Designing a minibinder against LppU

The target is LppU, a lipoprotein from Mycobacteroides, and the chain shown may be a single domain of it.

Target sequence: MSKAECGAPDDNYIVVQQTRNRDECVADVDYKFWSTTADGHEYAVCMDYHWIRDTCLSITKRDSHRVSCDDASQPGREKPVRLVVDTTSLSRCPDGGFAHPVRKFSVCTQTQK

Starting sequence of the 81-residue binder: RPLSYVEAASEVHIRISEALDRRDKKAAQRIYGAFKAYLFEVPFEEAKRRLLDYVRRKFSPEEYRIVKEILSEIEVKDERR

Backbone model:
Amino acid sequence: MSKAECGAPDDNYIVVQQTRNRDECVADVDYKFWSTTADGHEYAVCMDYHWIRDTCLSITKRDSHRVSCDDASQPGREKPVRLVVDTTSLSRCPDGGFAHPVRKFSVCTQTQK
Amino acid sequence: RPLSYVEAASEVHIRISEALDRRDKKAAQRIYGAFKAYLFEVPFEEAKRRLLDYVRRKFSPEEYRIVKEILSEIEVKDERR
Repeated sequence: MSKAECGAPDDNYIVVQQTRNRDECVADVDYKFWSTTADGHEYAVCMDYHWIRDTCLSITKRDSHRVSCDDASQPGREKPVRLVVDTTSLSRCPDGGFAHPVRKFSVCTQTQK
Repeated sequence: RPLSYVEAASEVHIRISEALDRRDKKAAQRIYGAFKAYLFEVPFEEAKRRLLDYVRRKFSPEEYRIVKEILSEIEVKDERR
């Protein structure tokens, strides 16, 4: 992704909102980027991980990127199993995942080893 | 103009937020979740059809009209990647 295209998604994320201020992102987005335009106004891009069945994301505190599920050199490899709606928790995710309590959906994942 | 999968999915989510958040934030949130769930299970064009059916059954006629218009304007170049 070009650094000059502030707010543009890469294929590891889906953009769900574009806002003037980072605080306007819904509280349970997976990732957000914010910066300042040349005229001094803040903008923000609010994003969720791009989960694709049978693929893995390496998710760390700083970023995520698509990896082979078998690549043991990559940390935090998560394979999506199911996306559950009408839930605020991971109670329906036996191997954990990512809850979205405001938008009421959870992604159940399986951590790869 | 047809979009890549990531661009099309993002555009649907962005357009739904822009159109519905002030009108009915809870509806917008439920519609987001449903679309993500459908995209995980089926190709993009089928996910659009399932979303429209869901919104028609569960939300107001006005919300249905809004989502239908958004989805009619967004075409994916090719399925899934």

The site on LppU is built largely from strands, including Tyr13 to Gln18 and Pro80 to Val85, bordered by loops. It mixes nonpolar side chains with charged ones such as Asp48, Arg53 and Asp86. The binder initially meets it with its first two helices.

All structures here are computed, and every gain, loss or neutral outcome is an estimate, with nothing measured. Each candidate carries one or two replacements and is compared with the parent sequence, the best design up to that point.

What happens when the binder's first helix takes both Ala9Phe and Ile14Tyr?

Result: The pair is predicted to be severely damaging. In the parent sequence, Ala9 rests against target Ile14, and the binder's own Ile14 lies on target Val15 and Gln18. The candidate cannot be placed on the target with confidence, so its contacts are unknown. Crowding by an aromatic ring is plausible, but neither replacement can be singled out.

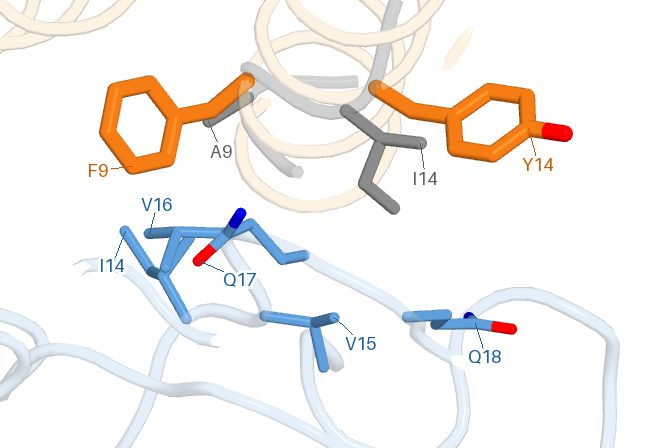
Ile14Tyr and Ala9Phe near target Ile14 to Gln18, with old side chains in gray, new ones in orange and target residues in blue. Only one of the repeated predictions is pictured each time, with dashes for its possible hydrogen bonds; the text goes by what most predictions agree on, which may be fewer bonds.

How does the binder fare with Ile14Val and, in a loop at its end, Arg81Glu?

Result: This combination is predicted to be highly damaging. Ile14 contacts target Val15 and Gln18, and valine reaches Val16 and Gln17 as well. Arg81 grazes target His50 and Ile52, while glutamate finds no stable partner. Touching more neighbors does not ensure a better fit, and either the smaller side chain or the reversed charge could be responsible.

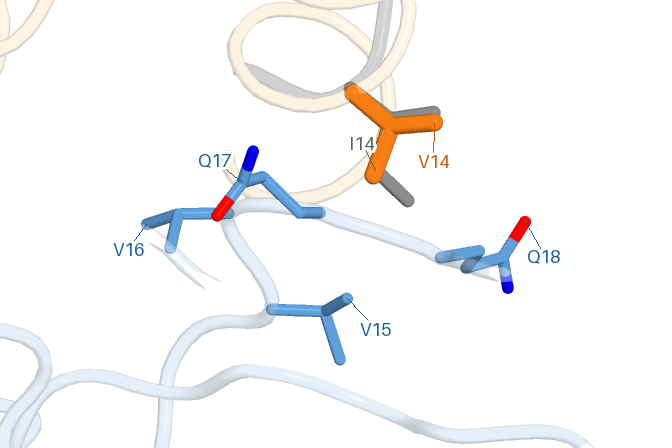
Ile14Val beside target Val15, Val16, Gln17 and Gln18.

What does Lys36Arg do in the binder's second helix?

Result: It is predicted to be advantageous, and this candidate becomes the parent sequence. Lysine forms a salt bridge with target Asp48 and touches Phe105. Arginine keeps both interactions and adds a hydrogen bond to the backbone of target Tyr49, probably because its broad guanidinium group can serve several acceptors at once. Elsewhere, binder Asp21 gains a hydrogen bond to target Gln17, while binder Val6 and Gln29 lose contact with target Ile14 and Arg103, respectively.

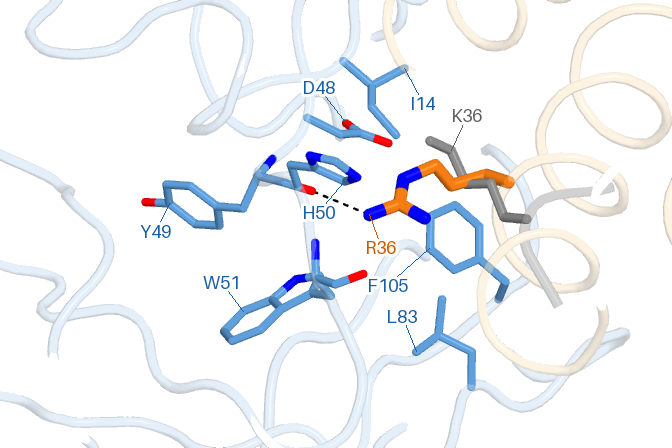
Lys36Arg among target Asp48, Tyr49, Trp51, Leu83 and Phe105.

What follows from Ser17Glu in the first helix together with Gln29Glu in the second?

Result: The two are predicted to be strongly damaging. Binder position 17 only brushes target Val16 and Gln17, before and after. Position 29 shifts from target Val26 to Val102 and Arg103. Glutamate near an arginine looks attractive, but no salt bridge appears, and binder Asp21 and Tyr32 each lose an interaction with target Gln17. Those losses may contribute, though neither replacement is isolated.

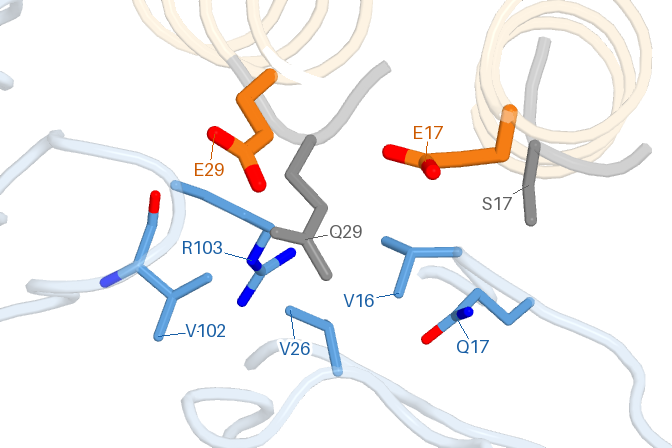
Gln29Glu and Ser17Glu with target Val16, Gln17, Val26, Val102 and Arg103.

What is the effect of Ile14Thr alone?

Result: The replacement is predicted to be very damaging. Binder Ile14 lies against target Val15 and Gln18, whereas threonine meets Val15 and Gln17. Both side chains are branched, but threonine is smaller and brings a hydroxyl that gains no hydrogen bond to the target. The likely lesson is that this spot needs enough nonpolar bulk to cover Val15.

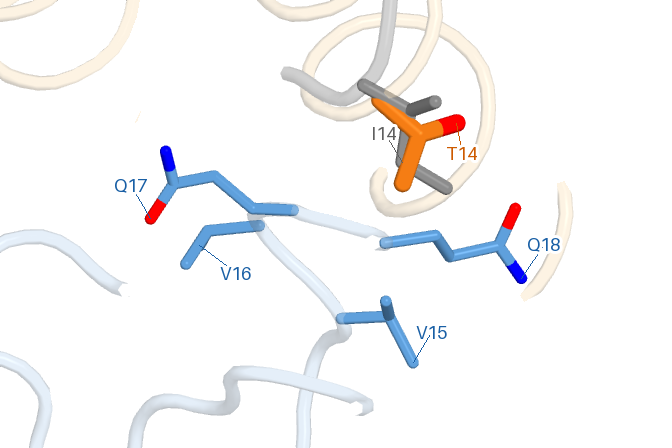
Ile14Thr against the target strand from Val15 to Gln18.

How does the design respond to Val6Thr in the first helix and Tyr32Phe in the second?

Result: Together they are predicted to be severely damaging. Val6 skims target Asp10, Tyr13 and His50, while threonine settles against Pro9. Tyr32 touches target Gln17 and Arg103 and hydrogen-bonds to Gln17. Phenylalanine, lacking the hydroxyl, keeps only Arg103, and binder Asp21 also loses its bond to Gln17. Leaving that glutamine unattended may be costly, but the added polarity at position 6 could matter too.

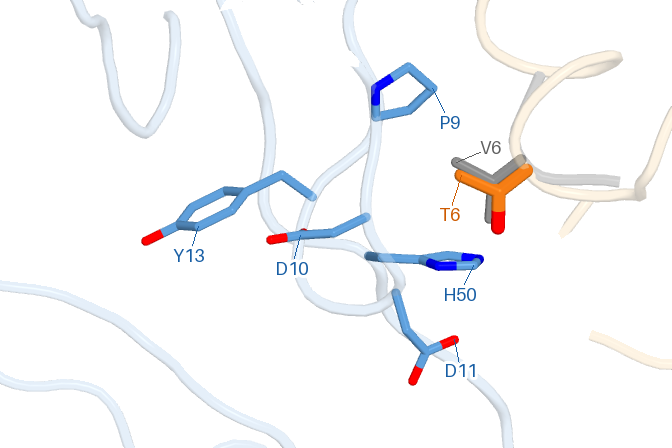
Val6Thr near target Pro9, Asp10, Asp11, Tyr13 and His50.

What does Phe40Val do in the second helix?

Result: It is predicted to be highly damaging. The ring of binder Phe40 nestles among target Trp51, Arg53 and the stretch from Pro80 to Leu83. Valine is also hydrophobic, but it is too short to do more than graze Arg53. Contacts gained elsewhere, such as binder Ala37 with target Phe105, do not compensate, which suggests that the large ring is an anchor.

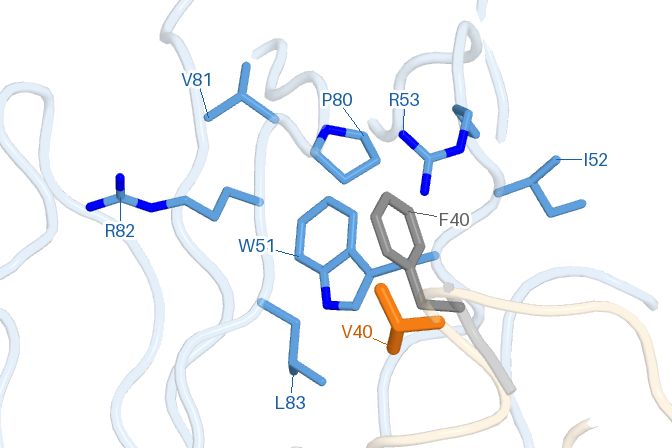
Phe40Val with target Trp51, Ile52, Arg53 and Pro80 to Leu83.

What comes of reversing a charge in the first helix with Asp21Arg?

Result: The reversal is predicted to be damaging. Binder Asp21 accepts a hydrogen bond from target Gln17. Arginine gives this up and makes only a glancing contact with target Glu24, without a salt bridge. The lost bond or the new positive charge may account for the decline.

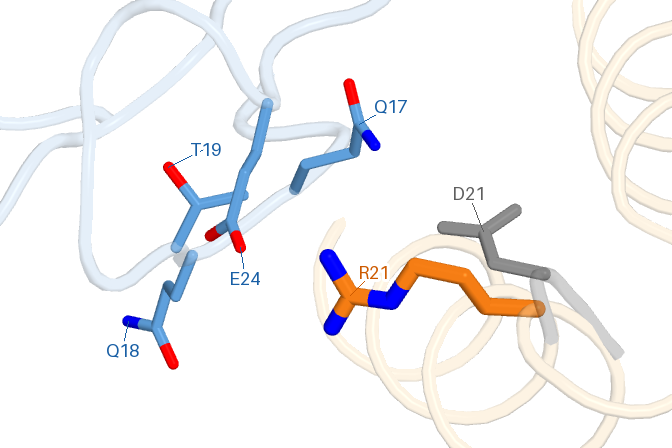
Asp21Arg near target Gln17, Gln18, Thr19 and Glu24.

How does the second helix fare with Tyr32Met and Arg36Phe?

Result: This pair is predicted to be advantageous, and both replacements enter the parent sequence. Methionine gives up the tyrosine's hydrogen bond to target Gln17 and its contact with Arg103, lying instead along Val16 and Gln17. Phe36 forfeits the salt bridge to target Asp48 and the bond to Tyr49, but fits among Ile14, Asp48, Trp51, Leu83 and Phe105. Binder Val6 and Gln29 also recover contacts. Burying this largely hydrophobic patch plausibly outweighs the lost polar bonds, though the credit belongs to the pair.

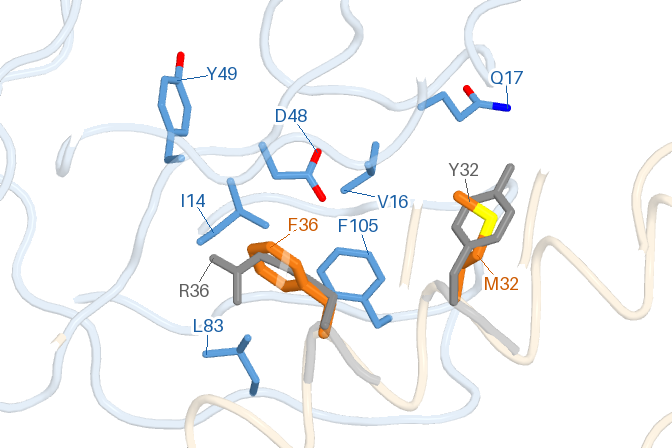
Arg36Phe and Tyr32Met with target Ile14, Val16, Gln17, Asp48, Leu83 and Phe105.

What happens with Ser10Asn in the first helix?

Result: The change is predicted to be tolerated, and with no clear gain, serine stays. Both side chains touch target Val15 and hydrogen-bond to its backbone, so asparagine appears able to do the same job. Binder Met32 loses contact with target Val16 and Gln17, and binder Tyr54 with target Val85, at no evident net cost.

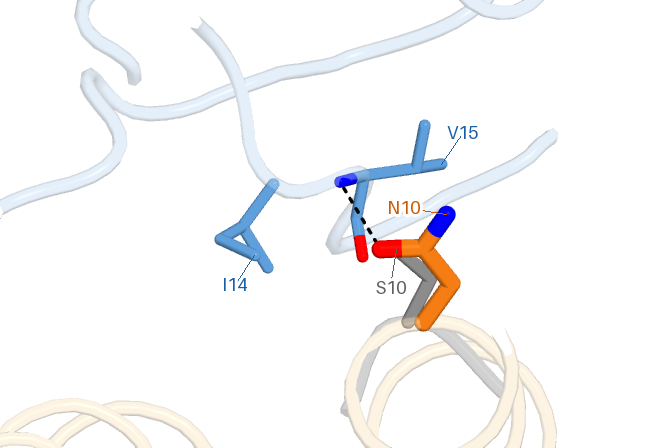
Ser10Asn beside target Ile14 and Val15.

What about Tyr5Gly in the first helix combined with Ala34Thr in the second?

Result: The combination is predicted to be damaging. Tyr5 makes a faint contact with target His50 that glycine lacks, and position 34 stays marginal to target Val85. Binder Val6 trades target Ile14 for His50, and binder Met32 loses its contacts. Glycine and threonine both favor helices less than the residues they replace, so the cost may arise within the binder itself.

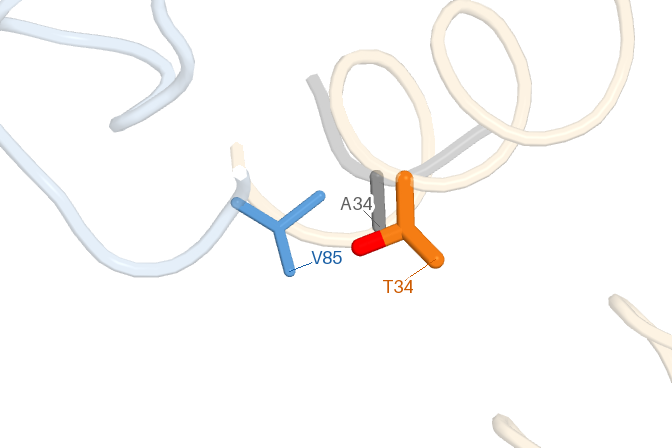
Ala34Thr next to target Val85.

How do Arg30Lys in the second helix and Lys58Ala in the third affect the design?

Result: They are predicted to be damaging. Arg30 forms a salt bridge with target Asp86, despite lying against the like-charged Lys104. Lysine retains the charge but makes no lasting contact, and Ala58 drops a weak contact with Asp86. Binder Tyr38, Phe40 and Glu41 lose interactions too. The missing salt bridge is a reasonable suspect, although the pairing leaves this unproven.

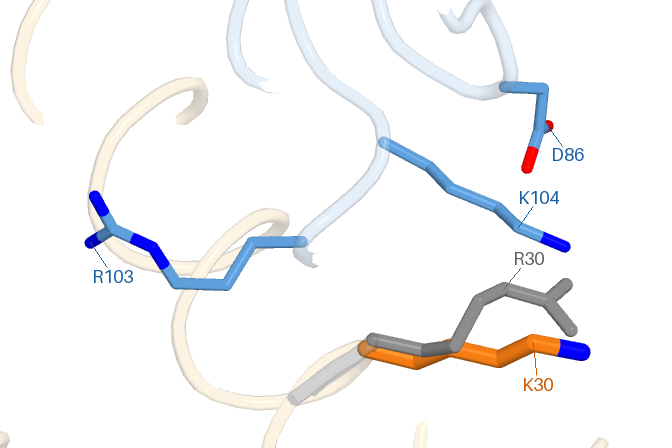
Arg30Lys with target Asp86, Arg103 and Lys104.

What is the outcome when Ala9Phe is paired with Glu41Gln in the second helix?

Result: These replacements are predicted to be tolerated, leaving the parent sequence unchanged. Phe9 touches target Ile14, as alanine does. Gln41 loses the salt bridge to target Arg53 but preserves the hydrogen bond to the backbone of Leu83. Binder Phe40 loses target Trp51 and Ile52, while its backbone gains a bond to Arg53. Since Phe9 fits here, suspicion for the earlier aromatic pair leans toward Ile14Tyr, though the parent sequence differs.

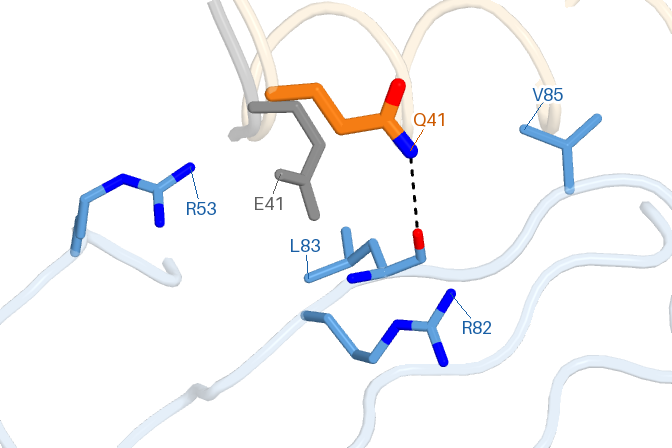
Glu41Gln near target Arg53, Arg82, Leu83 and Val85.

What do Ser17Gly and Asp21Glu do together in the first helix?

Result: The pair is predicted to be tolerated, but it is not carried forward. In this parent sequence, Ser17 hydrogen-bonds to target Gln17, and Asp21 only skims it. Neither new residue holds a contact, and binder Met32 also leaves Gln17. These interactions therefore seem dispensable in the present design.

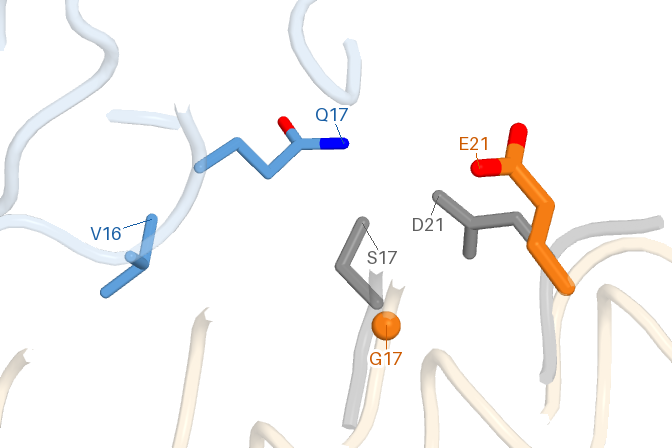
Ser17Gly and Asp21Glu beside target Val16 and Gln17.

How does a candidate with Glu41Thr and Arg81Glu compare?

Result: It is predicted to be damaging. Threonine loses both the salt bridge to target Arg53 and the bond to the Leu83 backbone, and Glu81 abandons the arginine's contact with target Ile52. Binder Phe40 again gains a backbone bond to Arg53. The contrast with Gln41 suggests that reaching Leu83 matters more than charge. However, Arg81Glu is present in both this candidate and an earlier damaging one, so it may be the cause.

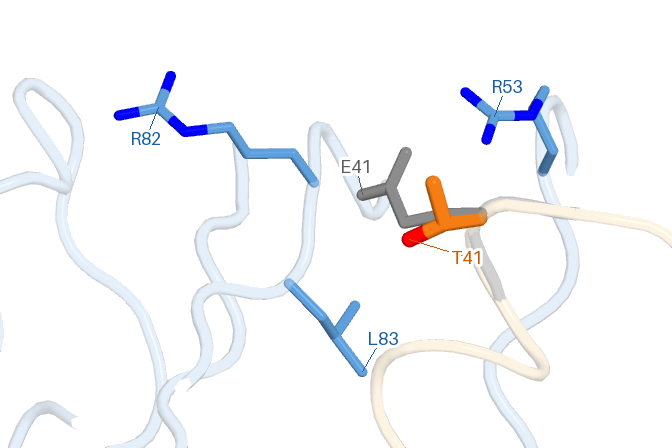
Glu41Thr with target Arg53, Arg82 and Leu83.

What does Asp21Glu do by itself?

Result: Alone, it is predicted to be tolerated, and aspartate is retained. Either acid has only a fleeting contact with target Gln17. The added methylene preserves the charge and creates no new interaction, consistent with a position at the rim of the interface.

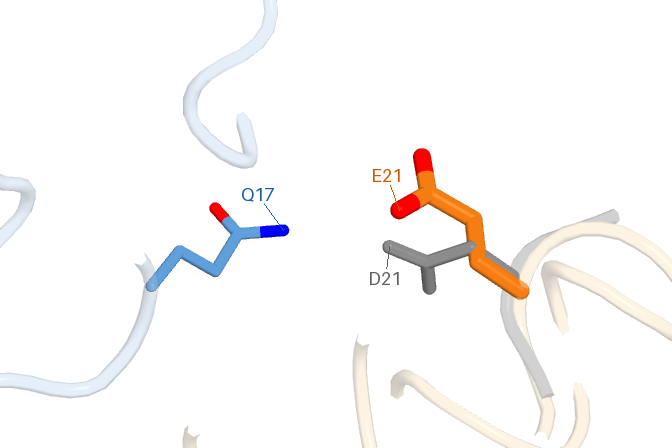
Asp21Glu beside target Gln17.

What is the effect of Ile14Leu in the first helix?

Result: The exchange is predicted to be tolerated, with no gain to carry forward. Leucine covers target Val15, Gln17 and Gln18 just as isoleucine does. Set beside the threonine result from an earlier parent sequence, this suggests that size and hydrophobicity count for more than the exact branching.

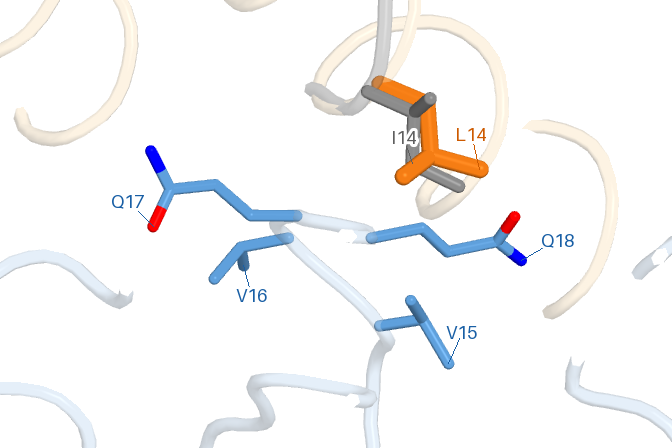
Ile14Leu against target Val15, Val16, Gln17 and Gln18.

How does the third helix respond to Tyr54Arg?

Result: Arginine is predicted to be tolerated, and the parent sequence stands. Binder Tyr54 rests on target Val85 and Asp86 and hydrogen-bonds to Asp86. Arginine forms a salt bridge with that aspartate, but both position 54 and binder Tyr38 lose touch with Val85. The charge pairing and the lost nonpolar contact may roughly cancel.

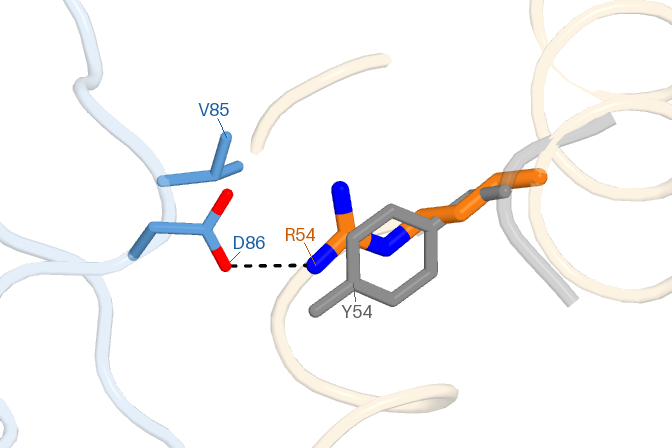
Tyr54Arg with target Val85 and Asp86.

The best design overall carries Tyr32Met and Lys36Phe, the latter reached by way of arginine. It is predicted to be far better than the starting binder, and its interface is modelled with confidence.

Final sequence: RPLSYVEAASEVHIRISEALDRRDKKAAQRIMGAFFAYLFEVPFEEAKRRLLDYVRRKFSPEEYRIVKEILSEIEVKDERR

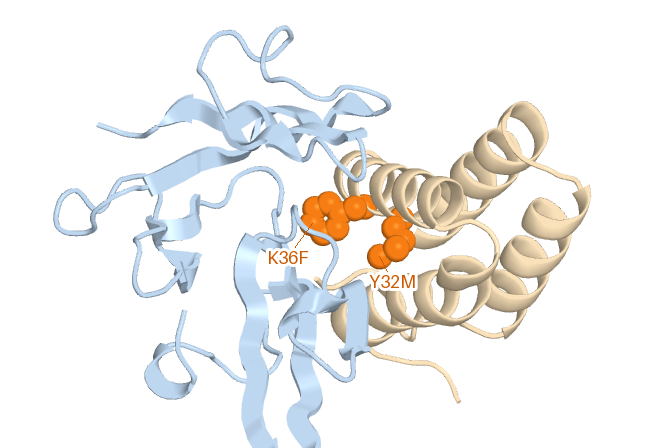
The final complex, with the target in pale blue, the binder in pale orange and the side chains that differ from the start as orange spheres.

What, then, does LppU want from a binder? The predictions favor a hydrophobic center on the second helix. Binder position 40 needs a large ring between target Trp51, Arg53 and Pro80 to Leu83. Phenylalanine at position 36, over target Ile14, Trp51, Leu83 and Phe105, does best in the company of methionine at 32. On the first helix, they favor isoleucine or leucine at position 14 and accept serine or asparagine at 10, bonding to the backbone of target Val15.

Around that center, the predictions more tentatively favor arginine at binder position 30 for target Asp86, and glutamate or glutamine at 41 for the backbone of target Leu83. Position 54 accepts tyrosine or arginine, and position 21 either acid. The clearest things to avoid are shrinking Phe40, putting a small polar residue at 14 and placing arginine at 21. Glutamate at 17, 29 or 81, glycine at 5 and threonine at 6, 34 or 41 also deserve caution, though each is seen only as part of a damaging pair.